# Antibody edits against the toxin RelE

The surface this antibody covers is a largely helical face of the addiction module toxin RelE, from Alphaproteobacteria. It is rich in arginines, with acidic residues and exposed hydrophobic side chains between them. The binder is an antibody Fv, made of the variable domains of a heavy chain (HC) and a light chain (LC). Every structure and outcome here is a computed prediction, and none has been measured in an experiment.

Target sequence: MRIIWTETARRARQQATAYIAAQNRVAALDVLDEVSRQTILLRDHPEMGRKGRRQGTREFIISRTPFLVVYRYLPKSETIEILHFLHGAQQWPPKR

Starting design: VH: QVQLQESGPGLVKPSETLSLTCTVSGFSVSSADWHWVRQAPGKGLEWLGVIYGSVLTFYNTPFTSRLTISVDTSKNQFSLKLSSVTAADTAVYYCARGDQRYFDHWGQGTLVTVSS VL: EIVLTQSPDFQSVTPKEKVTITCRASQSVSDELHWYQQKPDQSPKLLIKHASELESGIPSRFSGSGSGTDFTLTINSLEAEDAATYYCQQGYLALFTFGQGTKLEIK

Backbone model:
Amino acid sequence: MRIIWTETARRARQQATAYIAAQNRVAALDVLDEVSRQTILLRDHPEMGRKGRRQGTREFIISRTPFLVVYRYLPKSETIEILHFLHGAQQWPPKR
Amino acid sequence: QVQLQESGPGLVKPSETLSLTCTVSGFSVSSADWHWVRQAPGKGLEWLGVIYGSVLTFYNTPFTSRLTISVDTSKNQFSLKLSSVTAADTAVYYCARGDQRYFDHWGQGTLVTVSS
Amino acid sequence: EIVLTQSPDFQSVTPKEKVTITCRASQSVSDELHWYQQKPDQSPKLLIKHASELESGIPSRFSGSGSGTDFTLTINSLEAEDAATYYCQQGYLALFTFGQGTKLEIK
């Protein structure tokens, strides 16, 4: 089982981490490490996230952080694809 | 094909700043996470630091006061500056891509000698 | 900091034999443990990612196993070209570390 971050999700994670690092670099490292540690759990438990608002997606809240990931599980290719990295207050899917 | 190539002076005097550039080909420097790794002669690999998203840097603890990693998107390059060098900083310096927390692309490495 | 300790530091080995190299982490790194081969005067080359996933283009005689703190790189039926130094690396924390290396030499 492998985890792939889309470019959109990777960029959002990096932007959120940069925002935190501007105020507290130790906290930014702690968030990066927590995100990595908890998203790894999806390899063993690919359906642990709640069913997402968009068909075929799931949402996994990263505890001890204000963030969640939107992902999909692709069992034929044994892949977890992380589509979005969101602050809990962010709207998903986005409105126009 | 992603290719990485280090460049810079091979000799640096003690107390001066070591400055290297990694030129990235076949991929946008702004779309990945970029690392520097060094290897002293006869020694193992040592991770130095990373730049995420062209601006966010994290450095290995011994280097936090001396190391600067930066990106020049107009030249598709990222750079390393290590200040106040000593003979202990003599090493082969590698640039690498490490988006998935392992290094899938490496430069050829460049030897930098710190000597009077 | 996560310290990675490899064993052995050095091993002289006979061609066609099985070789085992270990890497022990000072704390759990889950499966975020990766292996590299470095031949003299060359850049490191990724062999195995995520403890057991063979990188594309790497011969099937290389395999990896383990999770948590104890990991093993295995070379089944050693070839002369496998004489190199092997490194483990953890990517579990954002501040990466390498093991000290294991040098393999052919008898």
């Amino acid at each position: 089982m492998r985890i792939i971050w889309t470019e959109t999700a990777r960029r959002a994670r990096q932007q959120a981490t940069a925002y935190i690092a501007a105020q507290n670099r130790v906290a930014a490292l702690d968030v990066l490490d927590e995100v990595s540690r908890q998203t790894i759990l999806l390899r063993d438990h690919p359906e642990m996230g709640r069913k997402g608002r968009r068909q075929g997606t799931r949402e996994f809240i990263i505890s001890r952080t204000p963030f969640l990931v939107v992902y999909r599980y692709l069992p034929k290719s044994e892949t977890i694809e992380i589509l979005h990295f969101l602050h809990g207050a962010q709207q998903w899917p986005p409105k126009r | 094909q992603v290719q990485l190539q280090e460049s810079g002076p091979g000799l640096v005097k003690p107390s001066e700043t070591l400055s290297l550039t990694c030129t990235v080909s076949g991929f946008s420097v702004s779309s990945a996470d970029w690392h520097w790794v060094r290897q002293a002669p006869g020694k193992g690999l040592e991770w130095l630091g990373v730049i995420y998203g062209s601006v966010l840097t994290f450095y290995n603890t011994p280097f936090t006061s001396r190391l600067t990693i930066s990106v020049d998107t107009s030249k598709n390059q990222f750079s390393l500056k290590l200040s106040s060098v000593t003979a202990a900083d003599t090493a082969v310096y590698y640039c690498a891509r490490g988006d998935q927390r392992y290094f899938d692309h490496w430069g050829q490495g460049t030897l930098v000698t710190v000597s009077s | 900091e996560i310290v990675l300790t490899q064993s052995p530091d050095f091993q002289s080995v006979t061609p066609k034999e099985k070789v085992t190299i270990t890497c022990r982490a000072s704390q759990s790194v889950s499966d975020e443990l990766h292996w590299y081969q470095q031949k003299p005067d060359q850049s490191p080359k990724l062999l195995i990612k995520h403890a057991s996933e063979l990188e594309s283009g790497i011969p099937s005689r290389f395999s990896g196993s383990g999770s948590g703190t104890d990991f093993t790189l295995t070379i089944n039926s050693l070839e002369a070209e496998d004489a190199a130094t092997y490194y483990c690396q953890q990517g579990y924390l954002a501040l990466f570390t390498f093991g000290q290396g294991t040098k393999l030499e052919i008898k």

Residues are numbered sequentially along each chain, not by an antibody numbering scheme. At the start, HC D33 hydrogen-bonds to target Q14, and CDR-H2 lies against target Q14, T17, R25, A28, L29 and L32. The light chain covers a stretch from target L29 to R43. Each variant is built on and compared with the parent, meaning the best design so far.

## Variant 1

Here's the takeaway for HC L56W + HC T57G + LC H50Y: predicted binding deteriorates sharply. In the parent, HC L56 rests on target T17, HC T57 makes a backbone hydrogen bond to target R25, and LC H50 grazes target R43. The variant cannot be placed reliably on the target. Tryptophan may crowd the helix and glycine may loosen the loop, but the edits cannot be judged separately. The parent stays.

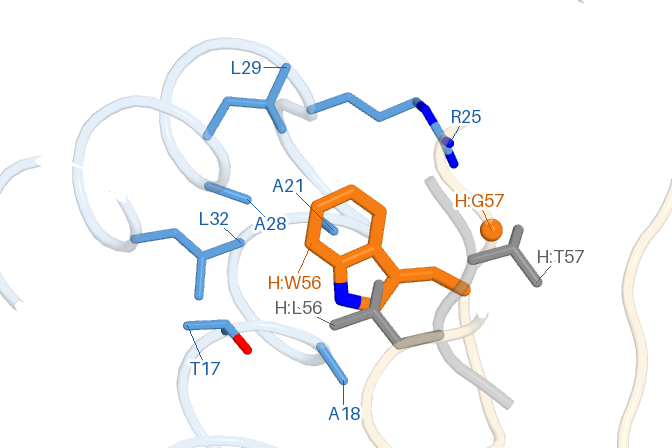
HC L56W + HC T57G, with old side chains in gray, new ones in orange, and target residues including T17, R25 and L29 in blue. In every panel, a dashed line is a polar contact in that particular model; the description keeps to bonds found in a majority of the models.

## Variant 2

HC F58I is predicted to be strongly unfavorable for binding. The parent's phenylalanine lies on a hydrophobic patch formed by target A28, L29 and L32, and with isoleucine no dependable pose emerges. Both side chains are nonpolar, so shape probably matters: a shorter, branched group may not cover the patch as a flat ring does. We keep phenylalanine.

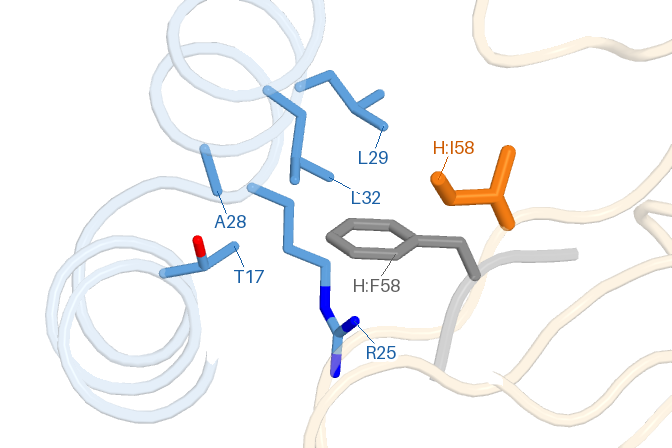
HC F58I beside target A28, L29 and L32.

## Variant 3

As for LC L93Y, the binder ends up binding better in the prediction. Leucine packs against target D33, whereas tyrosine only brushes target D33 and R37. Elsewhere, HC D33 gains a salt bridge to target R13, HC R101 settles against target S36, and HC F58 trades target A28 for R25. LC E32 loses its packing on target I40 and its salt bridge to target R43.

Since the tyrosine itself touches so little, the benefit may come from how the wider interface settles. This variant becomes the parent.

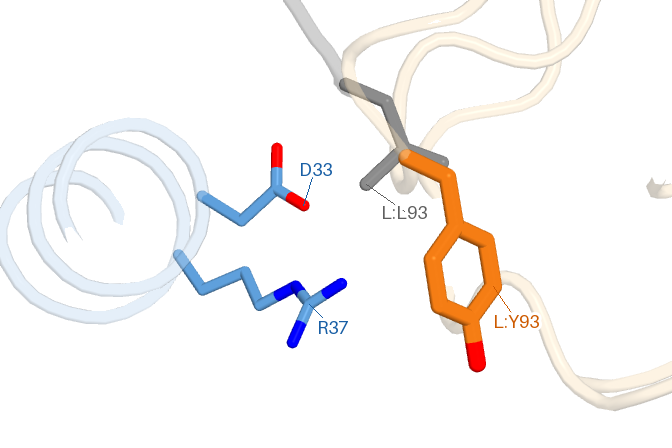
LC L93Y beside target D33 and R37.

## Variant 4

In the modelled complex, HC S31G + HC T57Y + HC F58I is a strongly affinity-reducing change. The parent's HC S31 hydrogen-bonds to target E7 and, through its backbone, to target R10. The HC T57 backbone binds target R25, and HC F58 covers target R25, L29 and L32. The variant has no trustworthy pose. HC F58I is already damaging alone and could be enough to explain this, leaving the other effects unknown. Nothing carries forward.

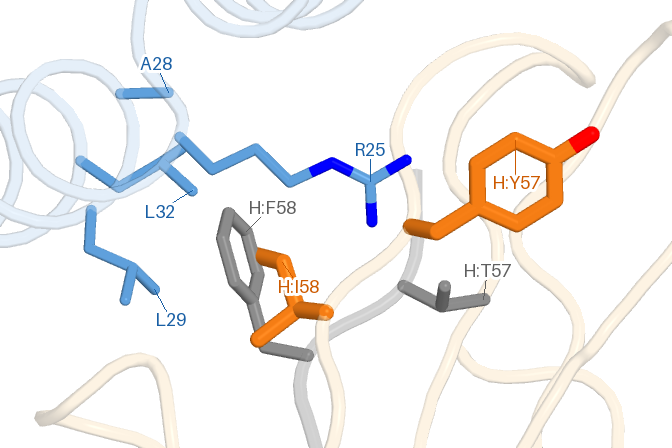
HC T57Y + HC F58I with target R25, A28, L29 and L32.

## Variant 5

Next is HC A32K + HC G53Y + HC Y102D. Predicted verdict: a severely impaired binder. HC A32 and HC G53 lightly touch target R10 and Q14, respectively, while HC Y102 makes no lasting target contact. No reliable complex emerges after the edits. Large side chains may not fit where alanine and glycine sit, and lysine would bring positive charge near an arginine, but neither idea is isolated here. The parent is unchanged.

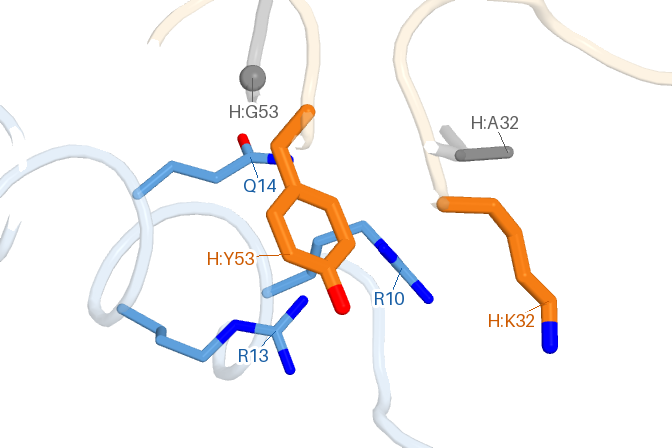
HC A32K + HC G53Y laid onto the parent's pose, with target R10, R13 and Q14.

## Variant 6

The takeaway for LC H50Q is that predicted binding deteriorates. Histidine both hydrogen-bonds to target R43 and packs against it. Glutamine keeps a hydrogen bond but loses the packing, which suggests that close surface contact adds something in this parent. Histidine stays.

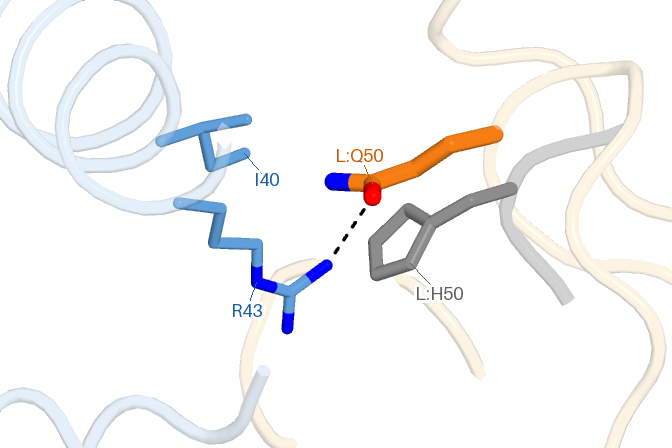
LC H50Q beside target I40 and R43.

## Variant 7

HC T57K + HC R101H + LC E32I is computed to be highly unfavorable for binding. In the parent, HC R101 forms a salt bridge with target D33, lies against target D33 and S36, and hydrogen-bonds to the backbone of target L32. HC T57 has its backbone bond to target R25, and LC E32 skims target I40.

The variant's placement is too uncertain to read new contacts. Histidine, shorter and mostly neutral, is unlikely to do arginine's work, although the other edits may share the cost. We retain the parent.

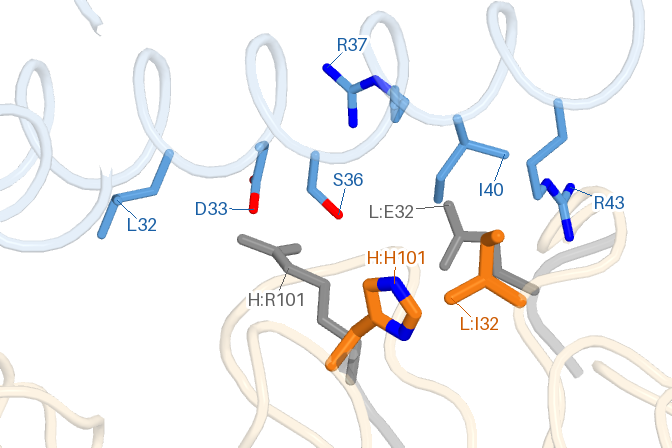
HC R101H + LC E32I with target L32, D33, S36 and I40.

## Variant 8

With HC S31R, the binder is expected to end up binding far worse. Arginine replaces serine's hydrogen bond to target E7 with a salt bridge and keeps the backbone bond to target R10. Meanwhile, HC D33 loses its salt bridge to target R13.

These contacts do not fully explain so large a drop. A long, positive side chain may be awkward among the target's arginines, even with an acid to pair with. Serine stays.

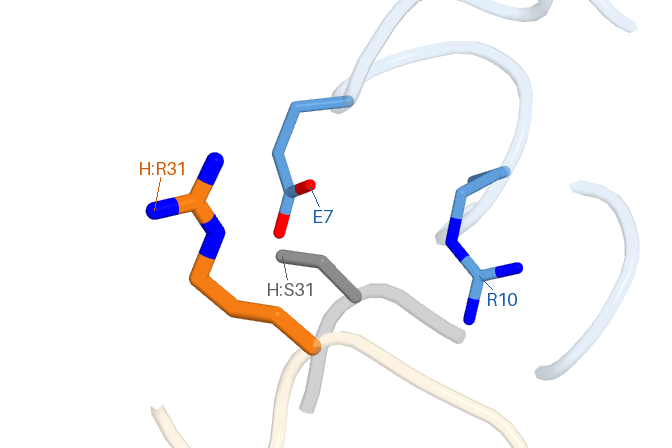
HC S31R beside target E7 and R10.

## Variant 9

For the binder on its target, LC L95P is a predicted affinity-enhancing change. Neither this parent's leucine nor the proline keeps steady contact with the target, but the pose shifts. HC S31 gains packing on target E7, HC G53 a backbone hydrogen bond to target Q14, and HC V55 packing on target A18. In exchange, HC S31 gives up its backbone bond to target R10, and HC D33 its salt bridges to target R10 and R13.

Proline restricts the backbone, so it may shape CDR-L3 in a way that reseats the Fv. This is the new parent, carrying LC L93Y + LC L95P.

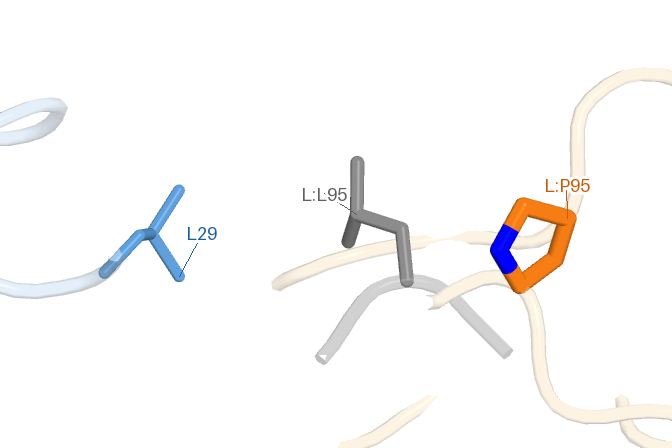
LC L95P shown with target L29.

## Variant 10

Consider HC A32S + HC D33S + LC Y93I. Computed verdict: a greatly impaired binder. The old contacts are all light: HC A32 with target Q14, HC D33 with target R13 and Q14, and LC Y93 with target R37. The variant finds no convincing pose, and such faint contacts do not explain why. Removing an acid near target arginines or disturbing a loop could contribute. The parent stands.

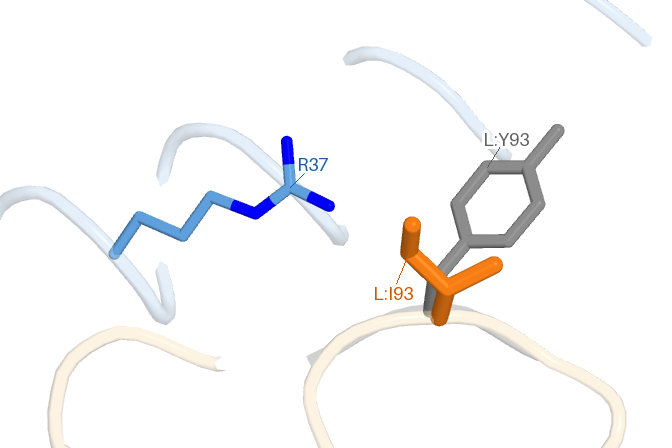
LC Y93I laid onto the parent's pose, with target R37.

## Variant 11

Here's the takeaway for HC D99W: modelled binding deteriorates greatly. Aspartate forms a salt bridge with target R10, and the tryptophan variant cannot be positioned with confidence. The edit removes negative charge and adds a bulky ring, so lost charge pairing, crowding or both are plausible causes. We keep aspartate.

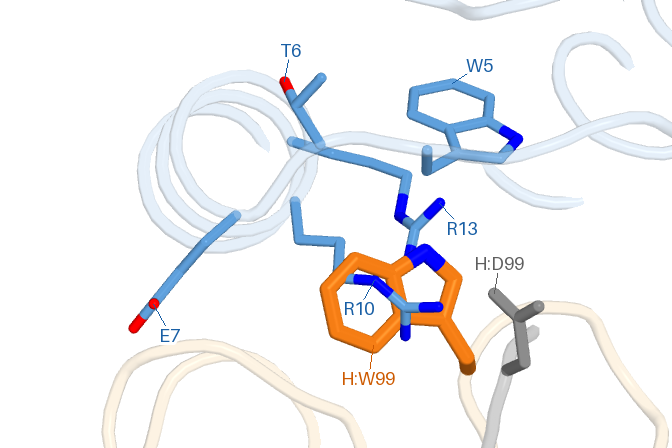
HC D99W laid onto the parent's pose, with target W5, E7, R10 and R13.

## Variant 12

HC S31R + LC Y92R + LC Y93F is predicted to be very unfavorable for binding. In the parent, HC S31 hydrogen-bonds to and rests on target E7. LC Y92 lies against target R37 and binds it through the backbone, while LC Y93 just reaches the same arginine.

There is no reliable new pose to inspect. HC S31R is costly alone in an earlier parent, and LC R92 might repel target R37, but their shares are unknown. None of the edits is kept.

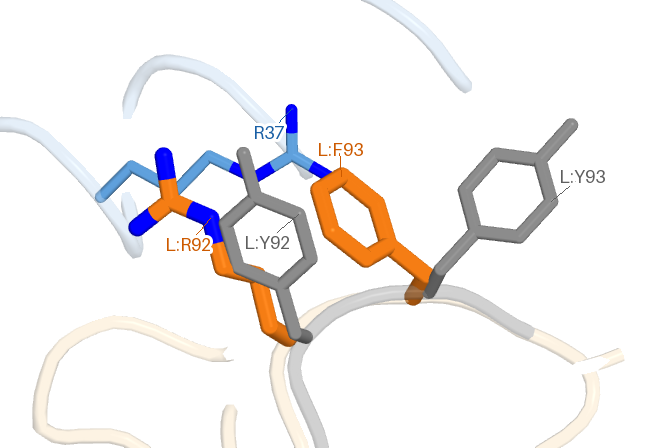
LC Y92R + LC Y93F laid onto the parent's pose, with target R37.

## Variant 13

As for HC S31W + LC H50M + LC Y92E, predicted binding ends up far worse. HC W31 lies on target R11, giving up serine's contacts with target E7. LC M50 packs against target I40 and R43 but lacks histidine's backbone hydrogen bond to the latter. LC E92 keeps the backbone bond to target R37 and exchanges tyrosine's packing for a salt bridge.

The unedited HC R101 also loses its bond to the target L32 backbone and its packing on target D33, and now sits near the like charge of target R37. Together, these losses may outweigh the new salt bridge. The parent remains.

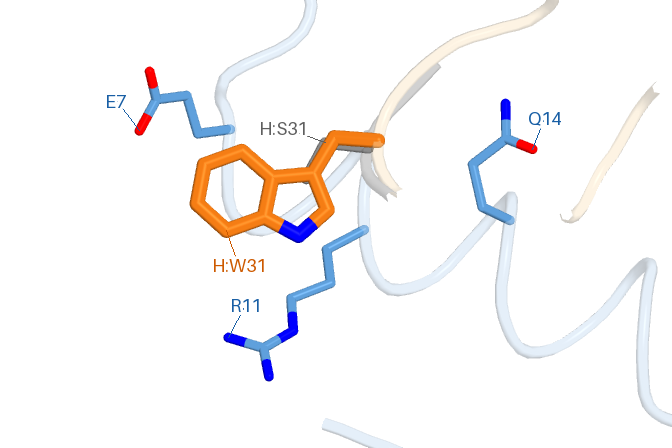
HC S31W with target E7, R11 and Q14.

## Variant 14

In the computed complex, LC E53D is a roughly affinity-neutral change. Glutamate rests against target R2, whereas the shorter aspartate forms a salt bridge with target R43. The charge is preserved, and one arginine contact seems to be worth about as much as the other. The parent keeps glutamate.

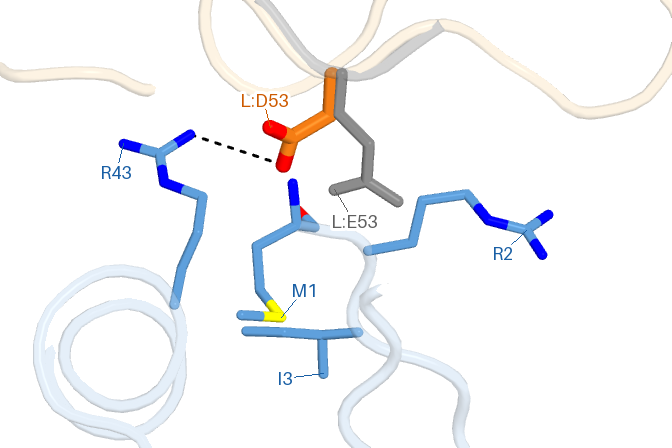
LC E53D with target M1, R2, I3 and R43.

## Variant 15

Now take HC S31L + HC G53Y + HC R101E. Predicted verdict: a heavily impaired binder. With no credible new pose, we reason from the parent. Leucine lacks the hydroxyl that suits HC S31 to target E7. Tyrosine adds bulk where the HC G53 backbone bonds to target Q14. Glutamate would turn the attraction between HC R101 and target D33 into repulsion. Any of these could hurt, and all are dropped.

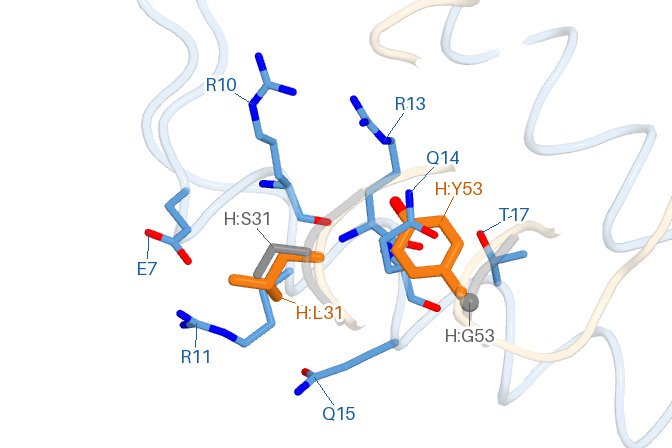
HC S31L + HC G53Y laid onto the parent's pose, with target residues including E7, R10 and Q14.

## Variant 16

The takeaway for HC G53L is a steep deterioration in predicted binding. Glycine's backbone hydrogen-bonds to target Q14, while leucine leaves the binder without a well-defined pose. This close approach may leave no room for a side chain, or the loop may need backbone angles that favor glycine. Either reading also fits the variants containing HC G53Y. Glycine stays.

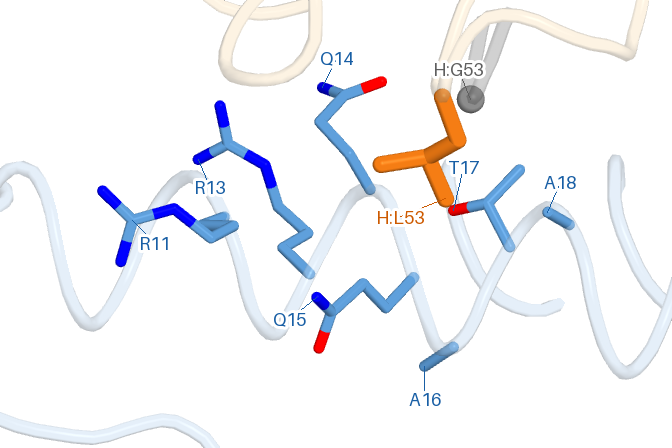
HC G53L laid onto the parent's pose, with target residues including Q14, T17 and A18.

## Variant 17

HC A32S + LC D31S + LC H50Q is predicted to be favorable for binding. LC D31 forms a salt bridge with target R43 but also lies near the like charge of target D44. Serine removes both interactions and only brushes target I40 and R43. LC Q50 keeps histidine's packing on target I40 and backbone bond to target R43, and adds packing on that arginine. HC S32 lightly touches target R10 as well as Q14.

Elsewhere, HC S31 moves its packing from target E7 to R10 and regains its backbone bond there. HC D33 hydrogen-bonds to target Q14, while HC Q100 loses packing on target R13 and S36.

Relief of acid–acid repulsion may help, but no single edit can take the credit. Notice that LC H50Q alone, in an earlier parent, loses packing and fares worse, so its effect may depend on its surroundings. All three edits enter the new parent.

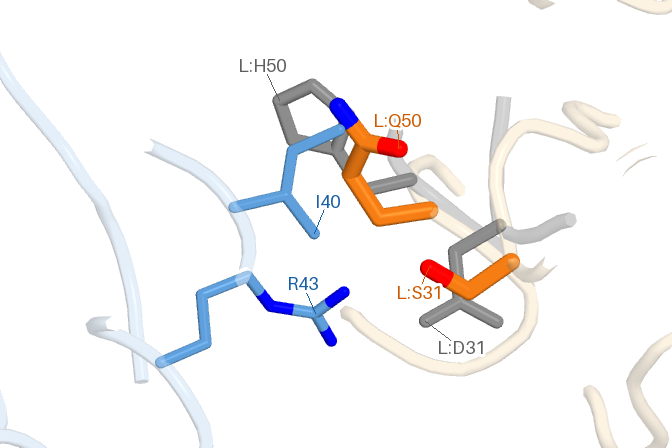
LC D31S + LC H50Q beside target I40 and R43.

## Variant 18

For the modelled complex, HC R97K + LC S31D + LC E53W is a strongly affinity-reducing change. In the parent, HC R97 sits near the like charge of target R10, LC S31 grazes target I40 and R43, and LC E53 rests on target R2 while pairing with target R43.

The variant yields no dependable pose. Lysine keeps the positive charge, aspartate may restore repulsion with target D44, and tryptophan cannot form the salt bridge. We cannot tell which matters most, and the parent stays.

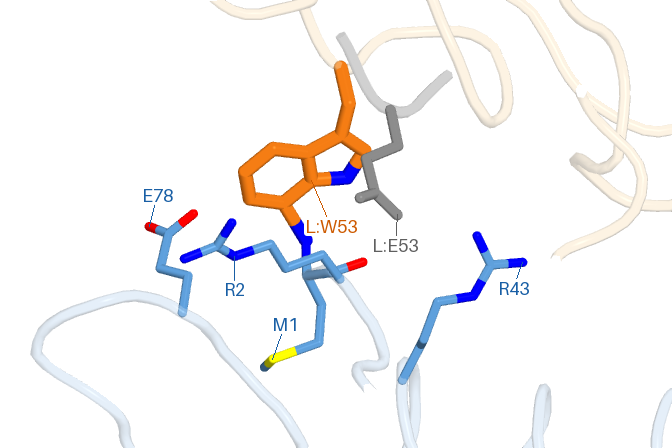
LC E53W with target M1, R2, R43 and E78.

## What this target wants from a binder

The best design is variant 17, which carries HC A32S + LC D31S + LC H50Q + LC L93Y + LC L95P. It is predicted to bind far better than the start, with a confidently modelled interface.

Final design: VH: QVQLQESGPGLVKPSETLSLTCTVSGFSVSSSDWHWVRQAPGKGLEWLGVIYGSVLTFYNTPFTSRLTISVDTSKNQFSLKLSSVTAADTAVYYCARGDQRYFDHWGQGTLVTVSS VL: EIVLTQSPDFQSVTPKEKVTITCRASQSVSSELHWYQQKPDQSPKLLIKQASELESGIPSRFSGSGSGTDFTLTINSLEAEDAATYYCQQGYYAPFTFGQGTKLEIK

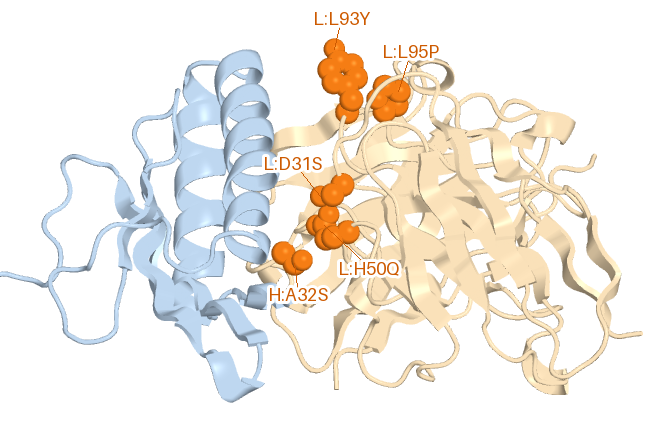
The whole final complex, with the target in pale blue, the binder in pale orange, and side chains that differ from the start as orange spheres.

The predictions favor matched charges in CDR-H3. Aspartate at HC 99 pairs with target R10 and R13, and arginine at HC 101 pairs with target D33 while bonding to the target L32 backbone. A single edit supports the aspartate, whereas the case for the arginine rests on contacts and combined edits.

Along target E7 to Q14, the predictions favor small residues that hydrogen-bond at close range: serine at HC 31, aspartate at HC 33 and glycine at HC 53. The hydrophobic patch around target L29 is covered by HC Y52, L56 and F58, with the aromatic ring preferred to isoleucine at HC 58. Beside them, the HC T57 backbone holds target R25.

On the light chain, the favored design sets LC Y92 against target R37, LC E32 against target S36 and I40, and LC Q50 against target I40 and R43. Either acid serves at LC 53. Tyrosine at LC 93 and proline at LC 95 improve predicted binding with little or no direct contact, probably by influencing how the Fv sits.

The predictions argue against bulk at HC 31 and HC 53, losing the ring at HC 58, and removing the paired charges of CDR-H3. They also caution against judging an edit by a new salt bridge alone, since the rest of the interface can lose more than that pair gains.